The starting design is a 92-residue minibinder that lays its first strand alongside a strand of its target, a flavin reductase family protein from a Chloroflexota bacterium.

Target sequence: MAESTKELFRKVWGHFPTGVSVITFWEDDTHHAVHGITANSVCSVSLEPFLVLVCVDHKSRSFPILSKGKRFVMNFLAQHQSDASRFFAKSDSKENPPFEFGVSRLGQPTLKGACAAMDCEIVAKHLAGDHTIFVGKVEDIQDHGGEPLVFHRGKYVEVLPPKV

Starting design: DRIELTFRRKRDDDSGRRVYVFTVYVVDDDTGREREVGRATIPADEDTQLLPYLRGDDDDDDDTVEVTYRGRDDDDGRWRNRVLRFRVRRRR

A model of the two together, with the target as the first chain:
Amino acid sequence: MAESTKELFRKVWGHFPTGVSVITFWEDDTHHAVHGITANSVCSVSLEPFLVLVCVDHKSRSFPILSKGKRFVMNFLAQHQSDASRFFAKSDSKENPPFEFGVSRLGQPTLKGACAAMDCEIVAKHLAGDHTIFVGKVEDIQDHGGEPLVFHRGKYVEVLPPKV
Amino acid sequence: DRIELTFRRKRDDDSGRRVYVFTVYVVDDDTGREREVGRATIPADEDTQLLPYLRGDDDDDDDTVEVTYRGRDDDDGRWRNRVLRFRVRRRR
């Protein structure tokens, strides 16, 4: 019963297409390693101040790093970045990510090739079942454009460009 | 045009050491096309700490991209700041 209910929950959410994000952050103050977590449970929260949120599973191996930290960058993935989405969704390996990163104006890692990046200070954390909601205050924005990676019915899909 | 600095941490094929590879691109703002204009490699171990990079003098026509890091000096074990500089000329 509970297993089939979880399947129904996921199926129903599949009817709500989303973009895909990877949040990126340093492992520690030495800036040796970049951690990332794939998430599509993101929201624009406020315009005054600029706030966003991301819901992060406690089972992620990167969750303790994020929870101790002060900042993250929210990277909206482009349609060609499904490999990054899959890599950062699977956090049981300590392999170096096979991706290039930039550095934001505020010194945080950004994922090269993403449509946009928002550098955030963590201003609130809310325990919510098996996830924590991190509220981020946006302090820098990079807008590169391009076509987004979209997740729909458990699959990565492409969208047509907007008509001119 | 804009300048992007990227890095990737990898294991160096020749030495087996972990390294940062820094790559500098000039990116056309209109098309998003990019041209690599610089590359450098530094050690990426516990004796290296990345620091925020600085752009060069705002009065110059050239852009400078800097990667600042601290490395431990083999001779005396002290931390020292080190800077890689890339001078990038945009089209005019």
């Amino acid at each position: 019963m509970a297993e089939s209910t979880k399947e129904l929950f996921r199926k129903v959410w599949g009817h709500f297409p989303t973009g895909v994000s990877v949040i990126t952050f340093w492992e520690d103050d030495t800036h040796h390693a970049v951690h990332g977590i794939t998430a599509n449970s993101v929201c624009s929260v406020s315009l005054e101040p600029f706030l966003v949120l991301v819901c992060v599973d406690h089972k992620s191996r990167s969750f303790p790093i994020l929870s101790k930290g002060k900042r993250f960058v929210m990277n909206f993935l482009a349609q060609h970045q499904s490999d990054a989405s899959r890599f950062f969704a699977k956090s049981d390996s300590k392999e170096n990510p096979p991706f290039e990163f930039g550095v934001s104006r505020l010194g945080q890692p950004t994922l090269k090739g993403a449509c946009a990046a928002m550098d955030c200070e963590i201003v609130a954390k809310h325990l919510a079942g098996d996830h924590t909601i991190f509220v981020g205050k946006v302090e820098d924005i990079q807008d590169h454009g391009g076509e987004p990676l979209v997740f729909h019915r458990g699959k990565y899909v492409e969208v047509l460009p907007p008509k001119v | 045009d804009r300048i992007e600095l990227t890095f990737r941490r990898k294991r160096d094929d020749d030495s087996g050491r972990r390294v940062y590879v820094f790559t500098v691109y000039v990116v056309d703002d209109d098309t998003g096309r990019e041209r690599e204009v610089g590359r450098a490699t530094i050690p990426a171990d516990e004796d290296t700490q990345l620091l925020p990079y600085l752009r060069g003098d705002d009065d110059d026509d050239d852009d400078t991209v800097e990667v600042t890091y601290r490395g431990r000096d083999d001779d005396d074990g002290r931390w020292r700041n080190r800077v890689l500089r890339f001078r990038v000329r945009r089209r005019r």

Binder Phe7 pairs its backbone with target Phe101 and sets its ring among target Trp26, Val34, Phe101 and Val103. On one side, binder Glu4, Thr6, Tyr25 and Glu34 gather around target Glu100 and Lys112. On the other, binder Arg9, Tyr20 and Gln49 meet the target loop from Asp29 to His32. All structures and binding effects here are model predictions, and experiments might show something different.

What happens when F7L, K10L and L50V are made together? The variant ranks far worse than the starting design, which remains the reference, the best design so far. No reliable pose emerges. Leucine may fill the hydrophobic site of binder Phe7 less well than an aromatic ring does. Binder Lys10 and Leu50 only graze the target in the reference, but their swaps could share the blame.

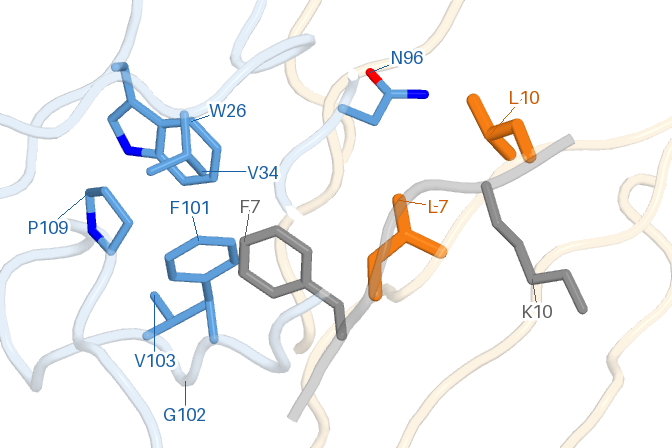
F7L and K10L are laid onto the earlier pose, with old side chains gray, new ones orange, and target residues including Trp26, Val34, Asn96 and Phe101 blue. Only one of the repeated predictions is pictured each time, with dashes for its possible hydrogen bonds; some don't hold up in repeat predictions, and the text doesn't count them.

How do the loop swaps D45P and E46L fare? They are predicted to be strongly deleterious, leaving the binder's placement uncertain. Binder Asp45 only brushes target His32 and Glu46 has no lasting contact, so lost contacts explain little. Proline restricts the backbone and might reshape the loop.

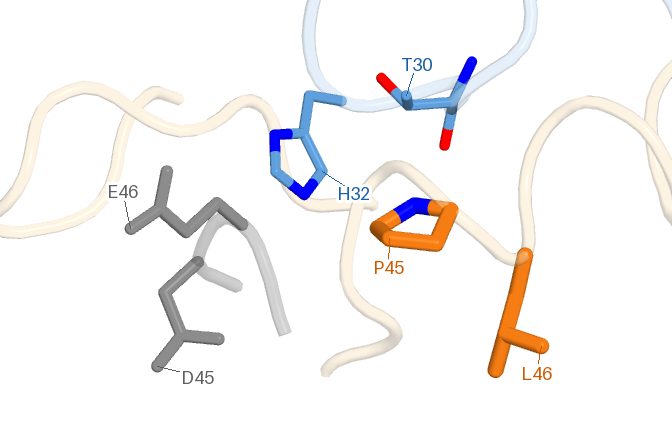
D45P and E46L are overlaid on the earlier pose near target Thr30 and His32.

What does the combination of Y25F, E34Q and L50I do? It ranks far worse and cannot be placed with confidence. Phenylalanine lacks the hydroxyl with which binder Tyr25 bonds to target Glu100, and glutamine lacks the charge that pairs binder Glu34 with target Lys112. Either loss could matter, as could the altered branching at position 50.

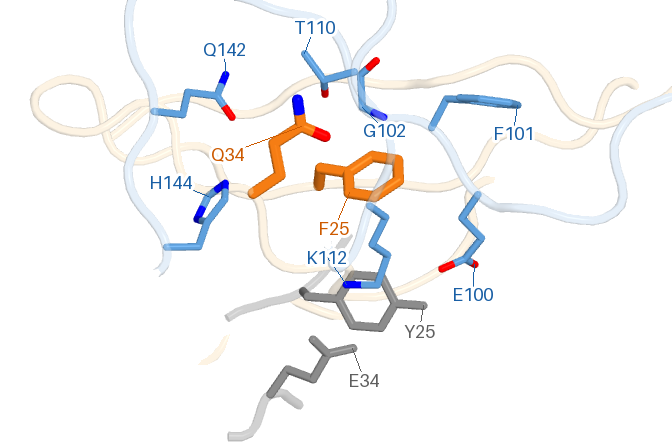
Y25F and E34Q appear on the earlier pose with target residues including Glu100 and Lys112.

Where do R2E and T6V leave the design? It ranks worse, with no dependable pose. Binder Thr6 rests against target Glu100, Phe101 and Lys112, and valine keeps its shape while removing a hydroxyl beside two charged groups. R2E reverses a charge that lightly touches target His144, and the two effects cannot be separated.

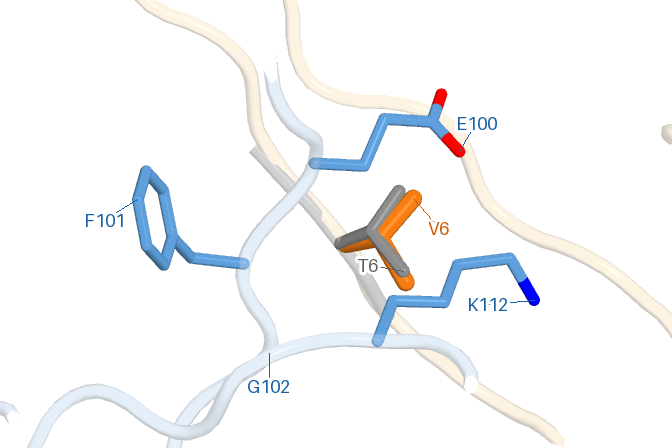
T6V is shown with target Glu100, Phe101, Gly102 and Lys112.

What is the effect of Y25N alone? This swap is predicted to be severely damaging, and the complex has no convincing arrangement. Binder Tyr25, on the second strand, hydrogen-bonds to target Glu100 while leaning on Lys112. Asparagine can also form hydrogen bonds, but is probably too short to cover that distance.

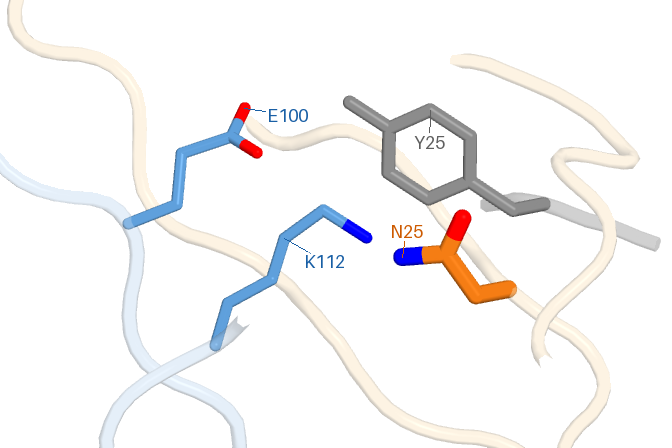
Y25N is superimposed on the earlier pose beside target Glu100 and Lys112.

How does the first strand respond to T6M? The variant ranks better and becomes the reference. Methionine lies against the same target residues as threonine: Glu100, Phe101 and Lys112. Elsewhere, binder Thr23 gains a hydrogen bond to target Glu100 and binder Pro52 meets target Val103, so the benefit may come from a small adjustment in how the binder sits.

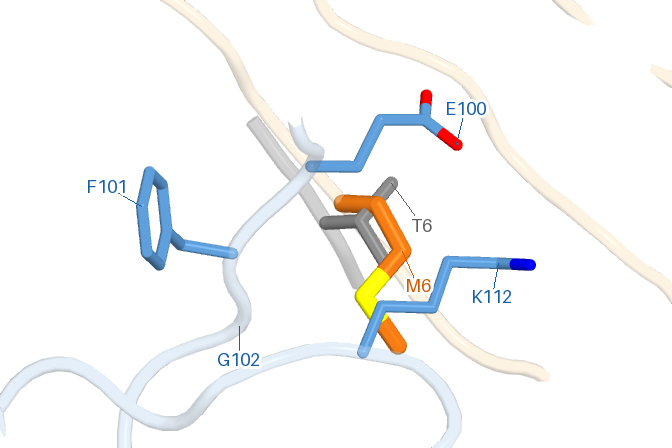
T6M is seen alongside target Glu100, Phe101, Gly102 and Lys112.

What follows from adding Y25R and Q49A? The pair is predicted to be highly deleterious, and no trustworthy pose results. Arginine at binder position 25 could pair with target Glu100, but it gives up the tyrosine ring and brings positive charge toward target Lys112. Alanine also trims binder Gln49, which rests on target Thr30, so neither swap can be singled out.

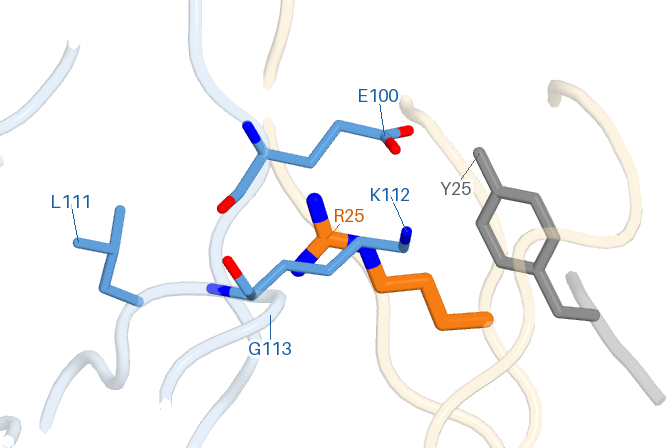
Y25R is placed on the earlier pose with target Glu100, Leu111, Lys112 and Gly113.

How do T23N and Y25E compare with the reference? They rank far worse, leaving the docking unresolved. In the reference, binder Thr23 and Tyr25 both hydrogen-bond to target Glu100. The swaps alter both partners, and the new glutamate may repel that acidic target residue.

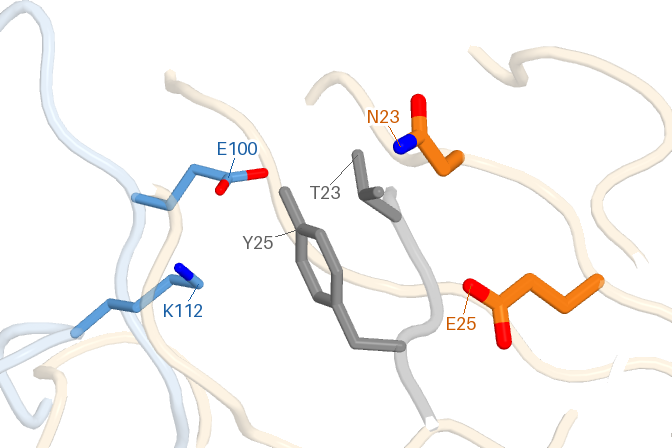
T23N and Y25E are drawn on the earlier pose near target Glu100 and Lys112.

What comes of M6T, R18W and Y20L together? The variant ranks far better and takes over as the reference. On the binder's second strand, Trp18 lies against target Asn96, where arginine has no steady contact. Leu20 still touches target His32, though without tyrosine's hydrogen bond to its backbone. The restored binder Thr6 hydrogen-bonds to target Glu100.

Binder Glu4 also regains its salt bridge to target Lys112, and binder Arg9 adds contact with target Ala33 and a backbone hydrogen bond to Asn96. The Thr23 and Pro52 contacts that came with methionine disappear, as does that between binder Arg8 and target Pro98. Only R18W and Y20L now distinguish this design from the start, so that pair accounts for the net gain, perhaps by fitting the target's loops more closely.

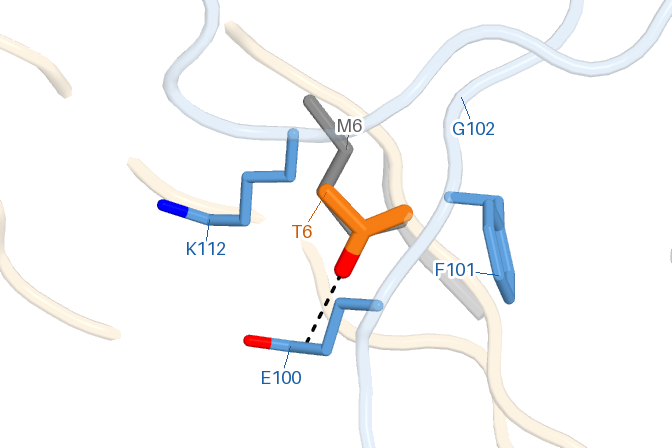
M6T is pictured with target Glu100, Phe101, Gly102 and Lys112.

What if the first strand carries E4Q, T6K and R9S? These swaps are predicted to be very damaging, with no reliable placement. Glutamine removes the salt bridge to target Lys112, while lysine at binder position 6 puts a like charge near it. Serine probably lacks the reach of binder Arg9 across target His32, Ala33 and Asn96. Any of the three could contribute.

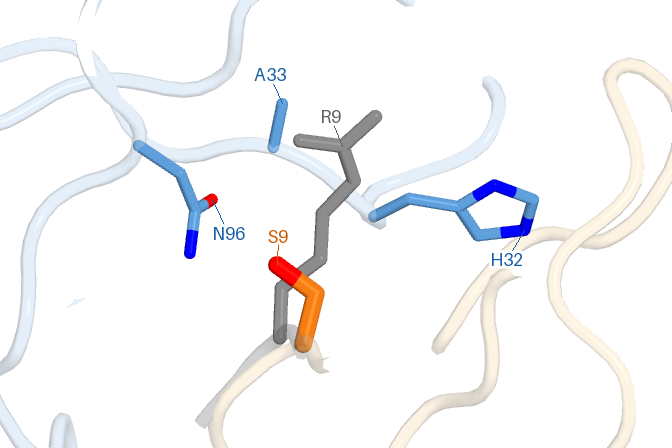
R9S is laid over the earlier pose beside target His32, Ala33 and Asn96.

How does the design fare with Y53I and G71R? The pair is predicted to be beneficial, and both swaps enter the reference. Neither original residue has a steady target contact. Binder Ile53, in a loop, now just brushes target Arg105, while Arg71 on the fifth strand forms no lasting contact. The contacts do not explain this gain.

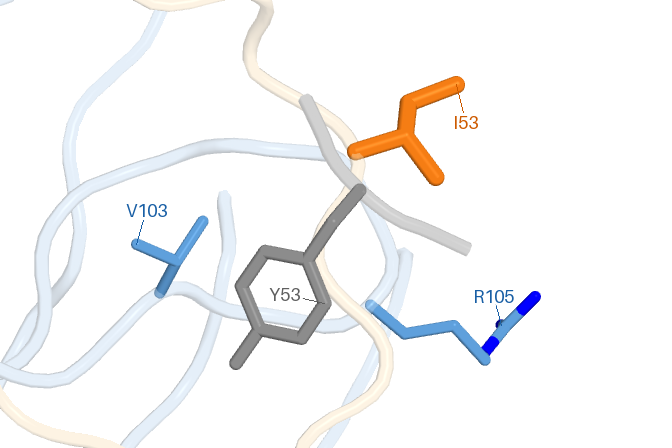
Y53I is shown near target Val103 and Arg105.

What does R9Q do by itself? It ranks far worse. Binder Arg9 lies against target His32 and Ala33 and hydrogen-bonds to Asn96. Glutamine bonds to the His32 backbone and touches Ala33 and Asn96, but loses the hydrogen bonds to Asn96. Binder Leu20 and Thr48 also lose interactions with target His32, and binder Tyr25 with target Lys112, suggesting that the long arginine helps seat the wider interface.

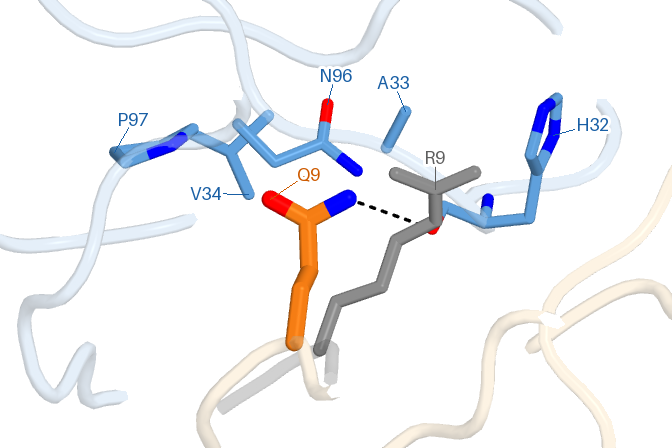
R9Q appears with target His32, Ala33, Val34, Asn96 and Pro97.

What is the outcome of A40G with D74R? The combination is predicted to be neutral, and the reference stands. Binder position 40, on the third strand, and position 74, in a loop, have no steady target contact before or after the swaps.

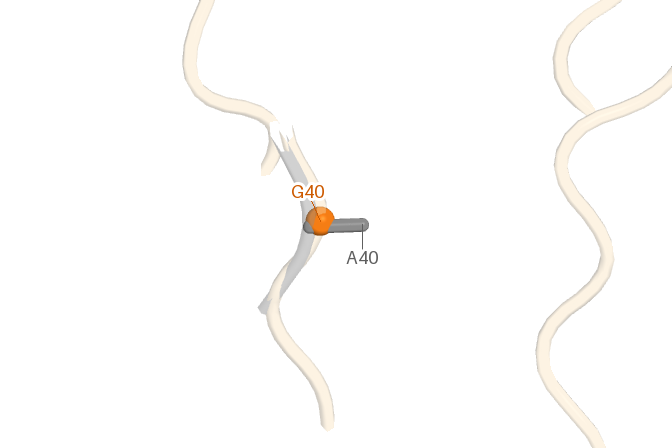
A40G is shown with no target residue close enough to draw.

How do D29R and D62N affect the ranking? The variant ranks about the same and is not kept. These binder loop swaps remove two negative charges and add a positive one, but neither position engages the target in either form, which may be why the charge matters little.

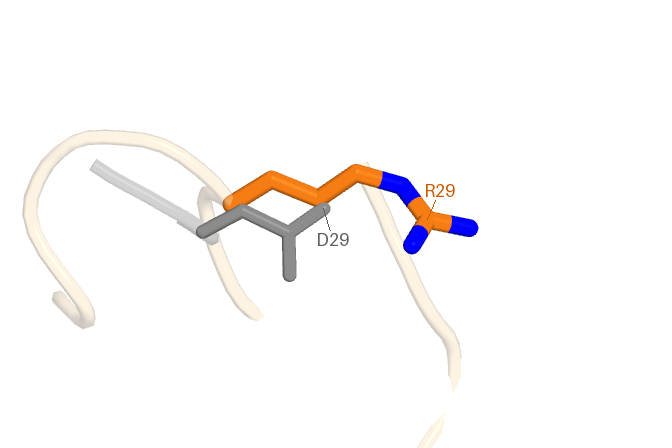
The binder's D29R swap is pictured with no target residue in drawing range.

What happens with G56R? It is predicted to be tolerated, without displacing the reference. Neither glycine nor arginine at this binder loop position holds a target contact. Binder Tyr25 stops resting against target Lys112, apparently at little cost.

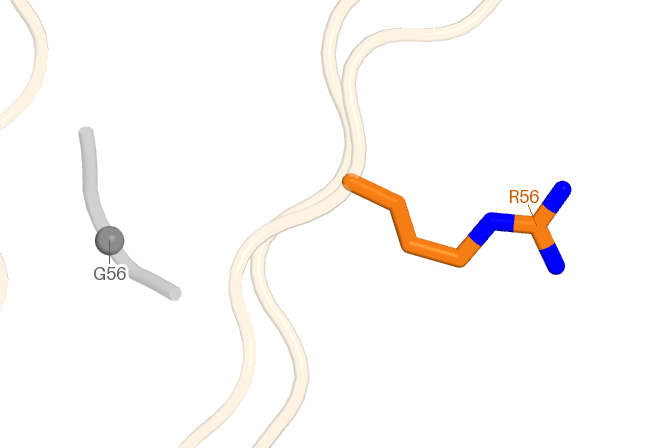
G56R is shown with the old binder laid onto the new pose and no target residue near enough to draw.

Where does a variant with R33D and Q49A stand? It ranks worse. Binder position 49 touches target Thr30 as either glutamine or alanine, and position 33 has no steady contact either way. A smaller surface against Thr30 or the charge reversal on the third strand might be responsible, but the contacts do not settle it.

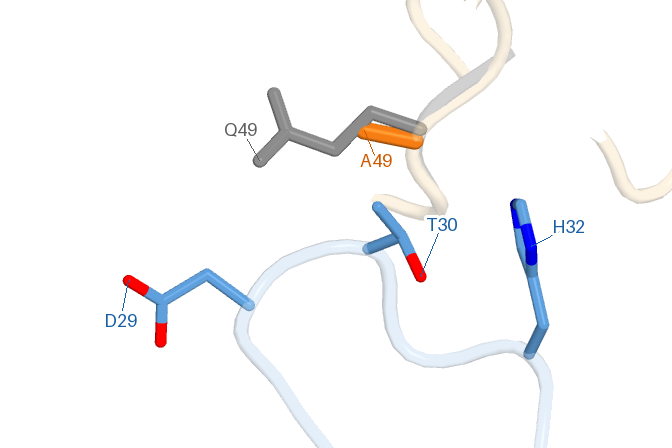
Q49A is seen beside target Asp29, Thr30 and His32.

What does D74R do on its own? The swap is predicted to be neutral and is not carried forward. This binder loop position makes no lasting target contact with either charge, matching its behavior alongside A40G.

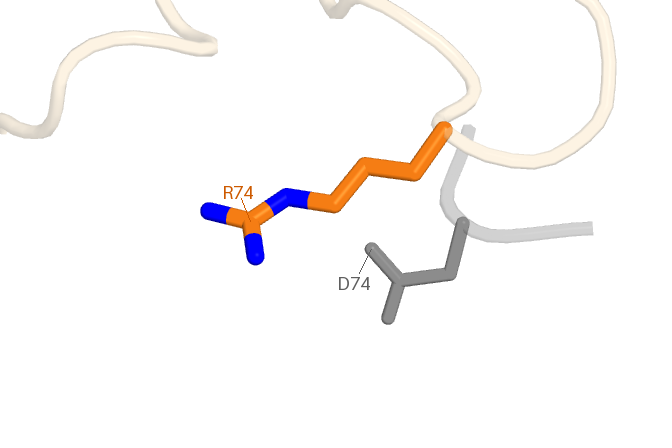
D74R is displayed with no target residue close enough to include.

How do Y25K and Q49Y perform together? They rank about level with the reference, which stays in place. Binder Lys25 trades tyrosine's hydrogen bond and packing for a salt bridge to target Glu100, while sitting near the like charge of target Lys112. Binder Tyr49 keeps the contact with target Thr30 and extends to Asp29. Gains and costs may cancel, within either swap or between the two.

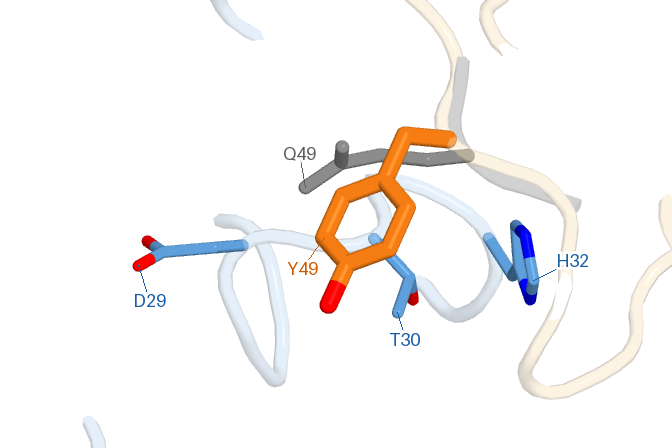
Q49Y is shown with target Asp29, Thr30 and His32.

The best design overall carries R18W, Y20L, Y53I and G71R. It ranks far better than the start, and its interface is predicted with confidence.

Final design: DRIELTFRRKRDDDSGRWVLVFTVYVVDDDTGREREVGRATIPADEDTQLLPILRGDDDDDDDTVEVTYRRRDDDDGRWRNRVLRFRVRRRR

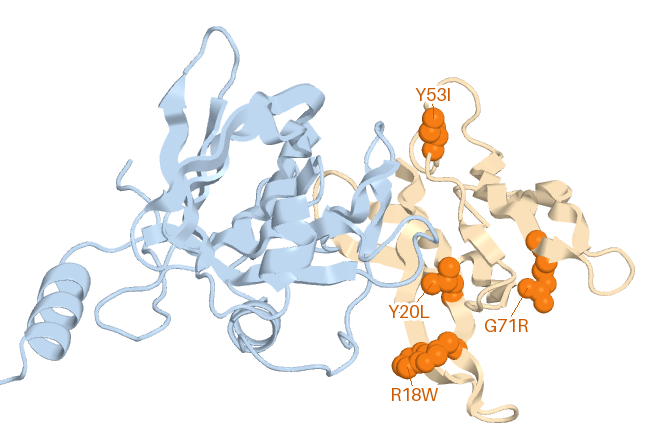
The whole final complex shows the target in pale blue and the binder in pale orange, with side chains that differ from the start as orange spheres.

Against this target, the predictions favor a binder strand that pairs with target Phe101 and places an aromatic ring, binder Phe7, among target Trp26, Val34, Phe101 and Val103, although that ring is never swapped alone. Binder position 9 calls for arginine reaching target His32, Ala33 and Asn96. Nearby, the large aromatic Trp18 and aliphatic Leu20 of the binder are favored as a pair, while binder residues 48 to 50 hold the target's Thr30 to His32 loop through backbone hydrogen bonds and packing. Binder Ile53 and Arg71 are jointly advantageous for unclear reasons.

Around target Glu100 and Lys112, the favored arrangement is complementary: acidic binder residues at 4 and 34, threonine or methionine at 6, and a long hydrogen-bond donor at 25. Tyrosine serves there, and lysine is tolerated alongside Q49Y, but arginine fares badly alongside Q49A, so reach alone is no guarantee.

The clearest swaps to avoid are Y25N and R9Q, each predicted to be very damaging alone. Combinations that shrink binder Phe7 or Gln49, neutralize the acids facing target Lys112, put an acid beside target Glu100, or bring proline and leucine into binder positions 45 and 46 also rank worse. Added positive charge at binder loop positions 29, 56 and 74 is tolerated but brings no predicted gain.